A histidine projected from a helix of the target, the phage gp6-like head-tail connector protein, with a loop arginine nearby and a largely nonpolar surface of leucine, alanine and proline alongside. A 92-residue minibinder was varied against this site, and each mutant was compared with the best design up to that point, called the current lead. All structures and effects on binding came from computation, and none was measured.

Target sequence: MNAIPTDQGMQHLRADDDDRDYVELLLSAAEDSAAQFMNRRFYADPDLLGEAVLDGTAGVDPIVINPSVRAACLLILGSLYSNREDVVVGAGSTELPLGSRSLLTPYRIGMGV

Starting binder sequence: SHYYKKGRKLSGLPKVSFEMMEELAEVALDMIEMEYPGVDLSVDVEYDEDEGEYDLEIEGEAEESVSKASLIEAVDEAIELIENFAQIANAN

The predicted pose of the binder on its target:
Amino acid sequence: MNAIPTDQGMQHLRADDDDRDYVELLLSAAEDSAAQFMNRRFYADPDLLGEAVLDGTAGVDPIVINPSVRAACLLILGSLYSNREDVVVGAGSTELPLGSRSLLTPYRIGMGV
Amino acid sequence: SHYYKKGRKLSGLPKVSFEMMEELAEVALDMIEMEYPGVDLSVDVEYDEDEGEYDLEIEGEAEESVSKASLIEAVDEAIELIENFAQIANAN
């Protein structure tokens, strides 16, 4: 279940309704890419975050999605949607849009060198 | 329909590029439009080389059923969100 509503992704992309399932898939990929970059999980609201903590699935220092993370995910989604050939799993995490990297960086953890 | 336009100047952003500023502005507008049904927002981004700053001009248009106050609020919130994103991007 994505933290960002599929309708928000559809509106951001100005997508055809026929693409709704595809947009939902790409949004899931965008959220995974953001989470991997930050090295932390994020959740739609405090209740879902709290449930994940109690379940032991939230990992280290989970957060509730904020405007910066949401914007970054929408930018990644736009990149994936505009180039359907780049939907290969795992390819997008190293080529995040410049704006996305900048917006996610302050929330990144585990950056020990 | 209702119409409102507001400008904002952003200086002190040496790490952001023109392309990134357009990217941040576009996504910010889309996020605000989701909060304000019936409002359509657009932005024009220009870089003023003489002043070393970005000139943003946000335009909003709303269906008649949407109050002028809501339209003004949407435009103001869009500008604030763009400025916030630009500050975050510049800090990195």

In the starting model, the binder's first helix laid Met20, Leu24, Val27, Met31 and Met34 along the target. On the same helix, Glu23 hydrogen-bonded to the backbone of target Gly99, Asp30 engaged target His12 and Arg14, and Glu33 also paired with Arg14. The binder's second helix supplied Phe85 and Ile88, followed by Asn92 at the end of the chain.

In this model, p.Ala89Gly/p.Asn92His appeared to leave the binder worse at binding the target. Binder Asn92 had rested against target Thr105 and Pro106, whereas histidine kept only Thr105. Position 89 grazed target Ser102 both before and after. Either the lost proline contact or glycine's tendency to loosen a helix could have been responsible.

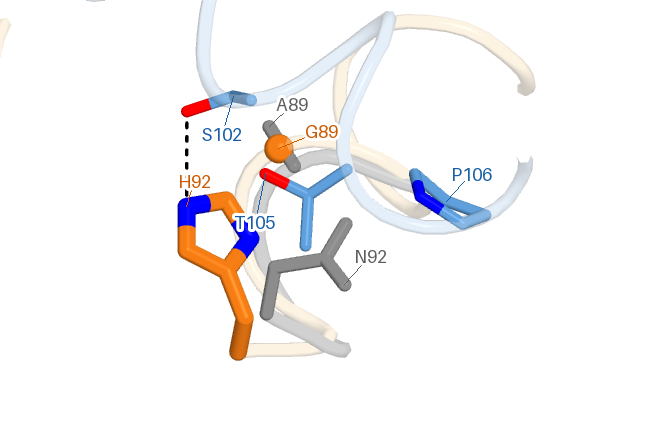
The p.Ala89Gly/p.Asn92His swaps are shown with old side chains in gray, new ones in orange, and target Ser102, Thr105 and Pro106 in blue. Each close-up shows one of several predicted models, with close polar atoms joined by dashes; the description keeps to bonds found in a majority of the models.

The p.Glu33Tyr/p.Phe85Gly mutant was compared with the current lead, and its predicted binding was judged far worse. Binder Glu33 had formed a salt bridge with target Arg14, and Phe85 had covered target Pro67, Ala71 and Leu103. The mutant could not be placed reliably on the target, so its contacts were unknown. A charge and a large nonpolar ring were removed together, and their effects could not be separated.

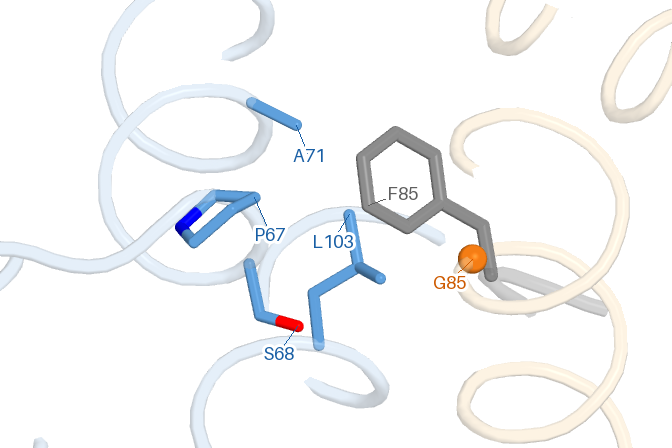
The p.Phe85Gly swap is shown with target Pro67, Ser68, Ala71 and Leu103.

As for p.Asn92Leu, the swap weakened predicted affinity. Leucine retained the asparagine's contacts with target Thr105 and Pro106 and added Ser102, so lost packing did not explain the result. A purely nonpolar side chain may have been a poor match for the serine and threonine hydroxyls.

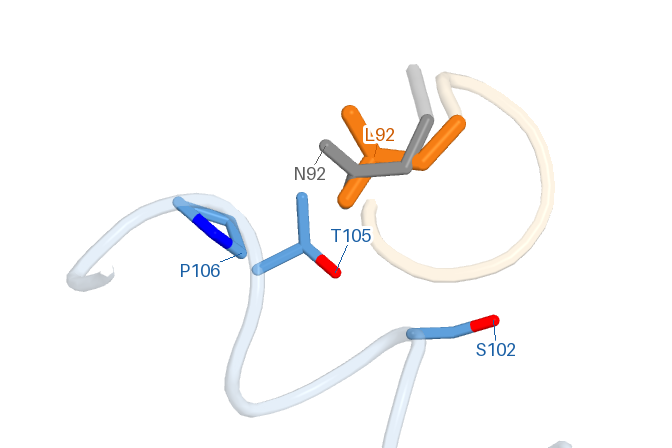
The p.Asn92Leu swap is shown with target Ser102, Thr105 and Pro106.

For p.Met20Phe/p.Val27Phe, the computed binding verdict was strongly unfavorable. Binder Met20 had lain against target Leu98 and Gly99, while Val27 sat among target His12, Ala71, Leu74 and Leu75. No dependable arrangement of the complex emerged. An aromatic ring plausibly overfilled the space occupied by valine, although the swap at position 20 could also have contributed.

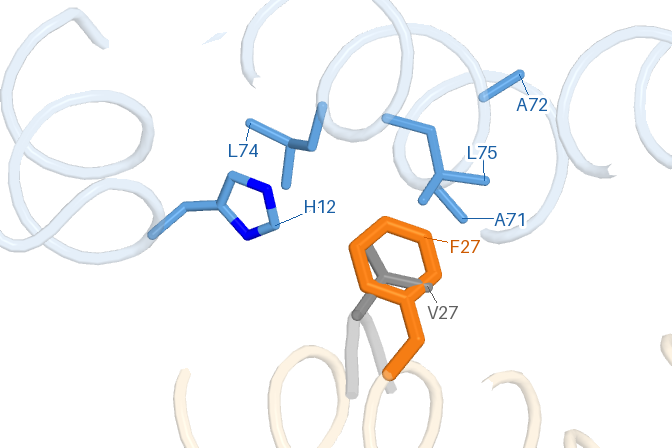
The p.Val27Phe swap is shown with target His12, Ala71, Ala72, Leu74 and Leu75.

Within the binding region, p.Met31Ile/p.Ala89Ser had a roughly neutral influence on modelled binding and was not carried forward. Binder Met31 had reached target Pro67, Arg70, Ala71 and Leu74, and the shorter isoleucine kept Arg70 and Ala71. Serine at 89 brushed target Leu103 as well as Ser102. The methionine's full reach seemed dispensable, unless the serine offset its loss.

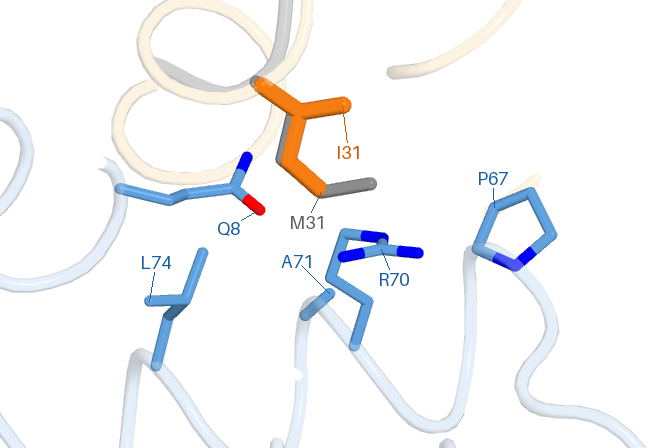
The p.Met31Ile swap is shown with target Gln8, Pro67, Arg70, Ala71 and Leu74.

By the model's reckoning, p.Phe85Tyr was a far weaker binder than the current lead. Phenylalanine had fitted against target Pro67, Ala71 and Leu103, but with tyrosine the binder's position became uncertain. Because the two residues differ only by a hydroxyl, the result suggested that this nonpolar patch had little tolerance for added length or polarity.

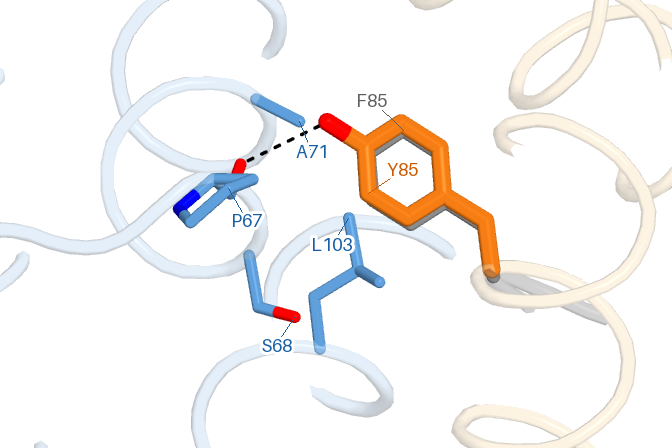
The p.Phe85Tyr swap is shown with target Pro67, Ser68, Ala71 and Leu103.

In the calculation, p.Ile88Ala appeared to make the binder worse at engaging the target. Binder Ile88 had pressed against target Leu103 and Pro106, whereas alanine only skimmed Ser102 and Leu103. A methyl group was probably too small to cover that hydrophobic surface.

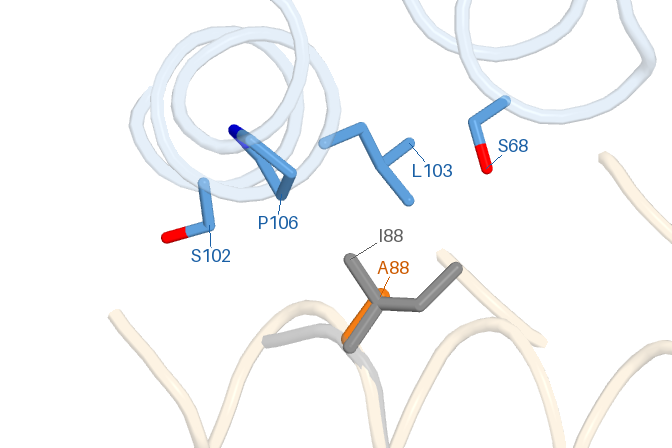
The p.Ile88Ala swap is shown with target Ser68, Ser102, Leu103 and Pro106.

When p.Asp40Glu/p.Asn92Gln was set against the current lead, its predicted binding was judged better, and both swaps were carried forward. Binder position 40, on a strand, made no persistent contact with the target as either residue. Gln92 kept target Thr105 and Pro106 and also reached Ser102. An extra methylene may have brought the neutral amide closer to this partly polar edge, but neither swap was tested alone, so the gain belonged to the pair.

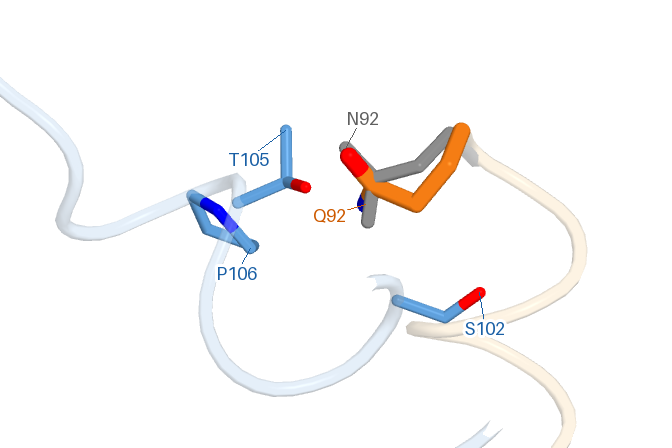
The p.Asn92Gln swap is shown with target Ser102, Thr105 and Pro106.

In the case of p.Gln92Arg, predicted affinity fell sharply from that of the new lead. Arginine stayed against target Ser102 and Thr105 and gained a hydrogen bond to Ser102, but it lost the glutamine's contact with Pro106. The new bond evidently did not make up for that loss, or for the added length and positive charge.

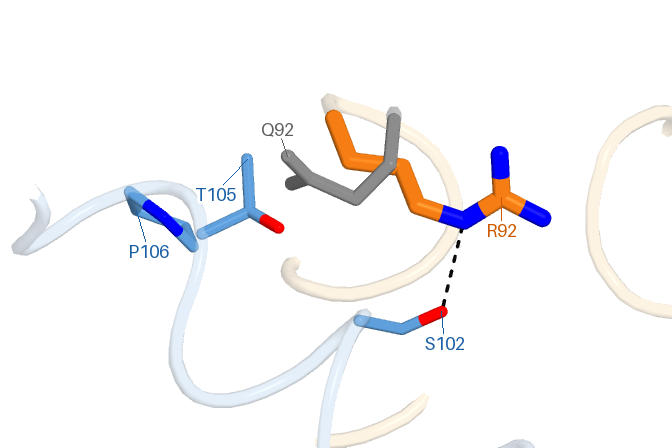
The p.Gln92Arg swap is shown with target Ser102, Thr105 and Pro106.

For p.Val27Ile/p.Phe85Met, the modelled verdict on binding was highly unfavorable. Binder Val27 and Phe85 had both touched target Ala71 and its surrounding nonpolar residues, and the mutant yielded no trustworthy complex for comparison. Extra bulk at 27, a flexible chain in place of the flat ring at 85, or both could have disturbed the fit.

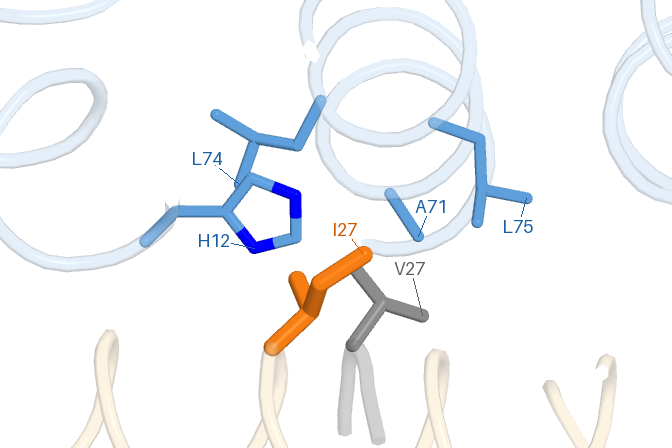
The p.Val27Ile swap is shown with target His12, Ala71, Leu74 and Leu75.

On the binder's second helix, p.Phe85Ile strongly disfavored predicted binding. Isoleucine lost target Pro67 and made only glancing contact with Ala71 and Leu103. Elsewhere, binder Glu33 gained a hydrogen bond to target Gln11 and binder Ala89 settled against target Leu103, while binder Met20 left target Leu98. Hydrophobic character alone seemed insufficient at 85 without the reach and shape of the ring.

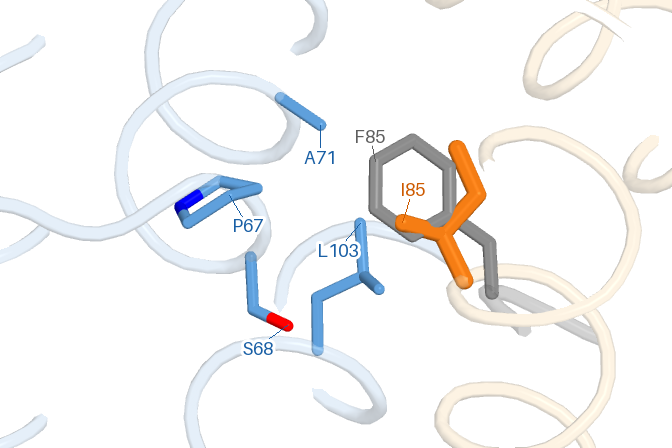
The p.Phe85Ile swap is shown with target Pro67, Ser68, Ala71 and Leu103.

By the model's estimate, p.Val27Phe/p.Ala89Lys bound much more weakly than the current lead. The valine's seat among target His12, Ala71, Leu74 and Leu75 and the alanine's light touch on target Ser102 gave way to a complex too uncertain to interpret. Crowding at 27 was again plausible, but the long, charged lysine was an alternative cause.

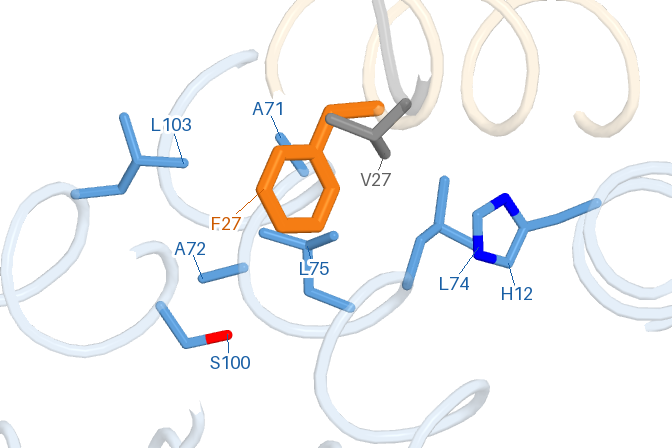
The p.Val27Phe swap is shown, with the mutant superimposed on the earlier design's pose, near target His12, Ala71, Leu74, Leu75 and Leu103.

Modelled again, now in the lead carrying Glu40 and Gln92, p.Phe85Tyr appeared to leave the binder far worse at binding. This time the tyrosine could be placed: it lay against target Ala71 and Leu103 and hydrogen-bonded to the backbone of Pro67 instead of packing against that residue. Binder Met20 lost target Gly99, and binder Met31 lost target Leu74. Accommodating the hydroxyl may have cost packing elsewhere along the interface.

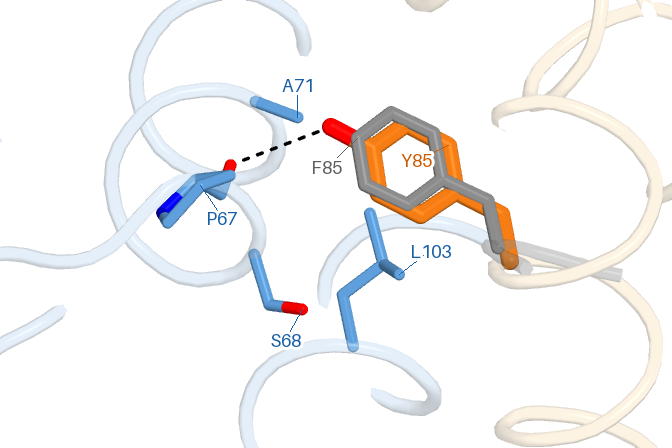
The p.Phe85Tyr swap is shown beside target Pro67, Ser68, Ala71 and Leu103.

The p.Asp30Leu mutant was weighed against the current lead, and its computed binding was judged far worse. Binder Asp30 had made a hydrogen bond to target His12 and a salt bridge to Arg14. Leucine still touched His12 but could form neither bond, and binder Val27 also lost its contact with that histidine. This pointed to a need for the carboxylate.

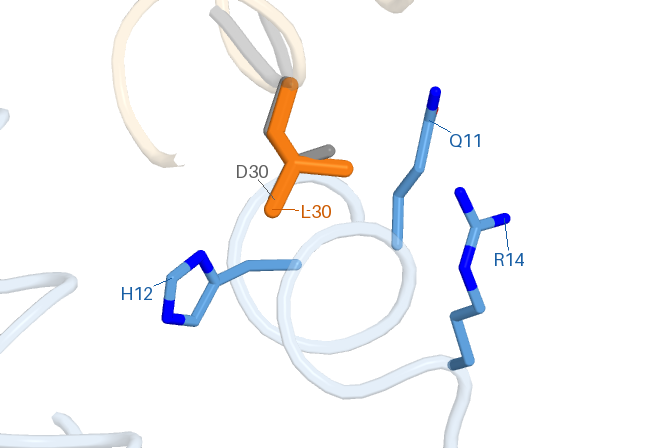
The p.Asp30Leu swap is shown with target Gln11, His12 and Arg14.

As for p.Asp30Glu, the swap greatly weakened expected affinity. Glutamate preserved the charge, along with the hydrogen bond and packing to target His12, yet it made no salt bridge to Arg14. Binder Glu33 lost its own bridge to that arginine, and binder Val27 parted from His12. One additional methylene seemed enough to upset the geometry of the polar network.

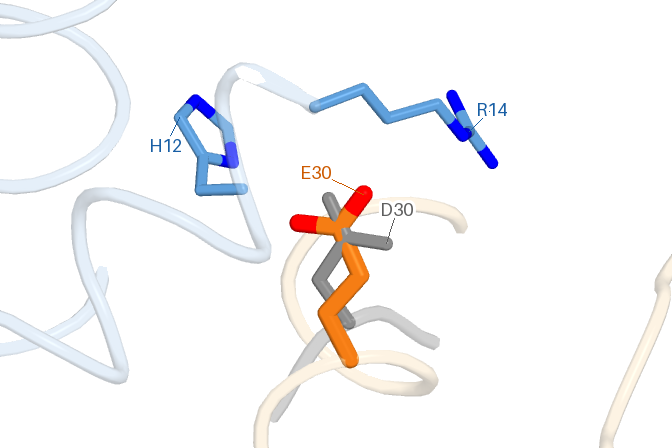
The p.Asp30Glu swap is shown with target His12 and Arg14.

For p.Met34Tyr, the predicted binding verdict was favorable, and the swap was kept. In the current lead, binder Met34 had contacted target Gln8 and Gln11. Tyrosine held both and extended to Asp7, although binder Met20 lost target Gly99. A broad ring with a polar tip probably suited this polar stretch of helix better than methionine did.

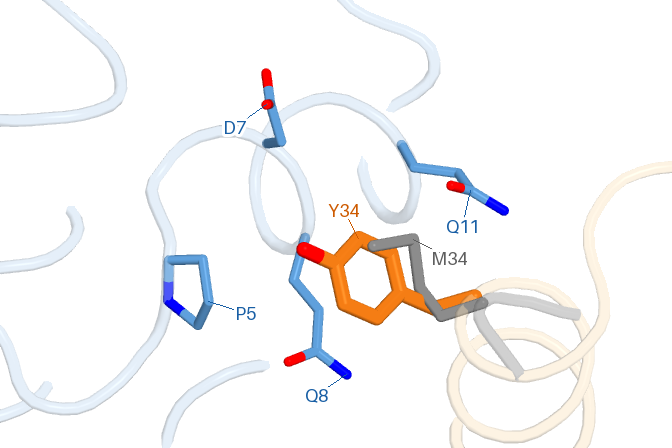
The p.Met34Tyr swap is shown with target Pro5, Asp7, Gln8 and Gln11.

The best design overall carried p.Met34Tyr/p.Asp40Glu/p.Asn92Gln. It was predicted to bind far better than the starting binder, and its interface was modelled with confidence.

Final binder sequence: SHYYKKGRKLSGLPKVSFEMMEELAEVALDMIEYEYPGVELSVDVEYDEDEGEYDLEIEGEAEESVSKASLIEAVDEAIELIENFAQIANAQ

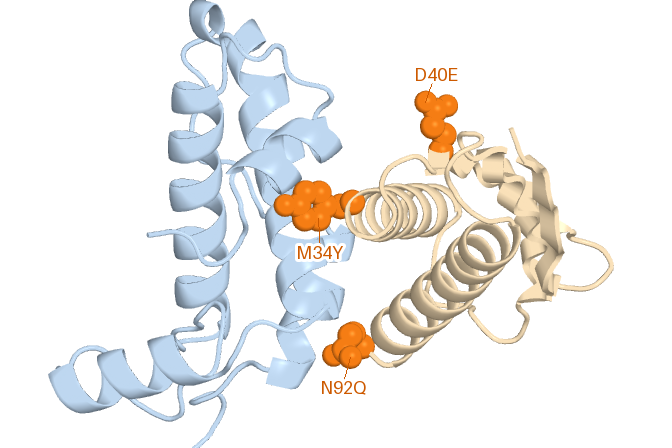
The whole final complex is shown with the target in pale blue, the binder in pale orange, and side chains that differ from the start as orange spheres.

Taken together, the predictions favored a closely fitted nonpolar center with polar partners on either side. At the center, binder position 85 called for phenylalanine against target Pro67, Ala71 and Leu103, and position 88 for a substantial aliphatic side chain such as isoleucine. Valine was the safest choice at 27, although larger residues were only tried alongside other swaps, and 31 appeared to accept methionine or isoleucine. Binder Met20 and Leu24 completed this surface without being tested individually.

On one side, the predictions favored aspartate specifically at 30, facing target His12 and sharing Arg14 with binder Glu33, and tyrosine at 34 over target Asp7, Gln8 and Gln11. On the other, the best designs had a neutral glutamine at 92, introduced together with Glu40. The changes to avoid were adding a hydroxyl to the ring at 85 or replacing it, trimming 88 to alanine, lengthening or neutralizing the acid at 30, and placing leucine, arginine or possibly histidine at 92.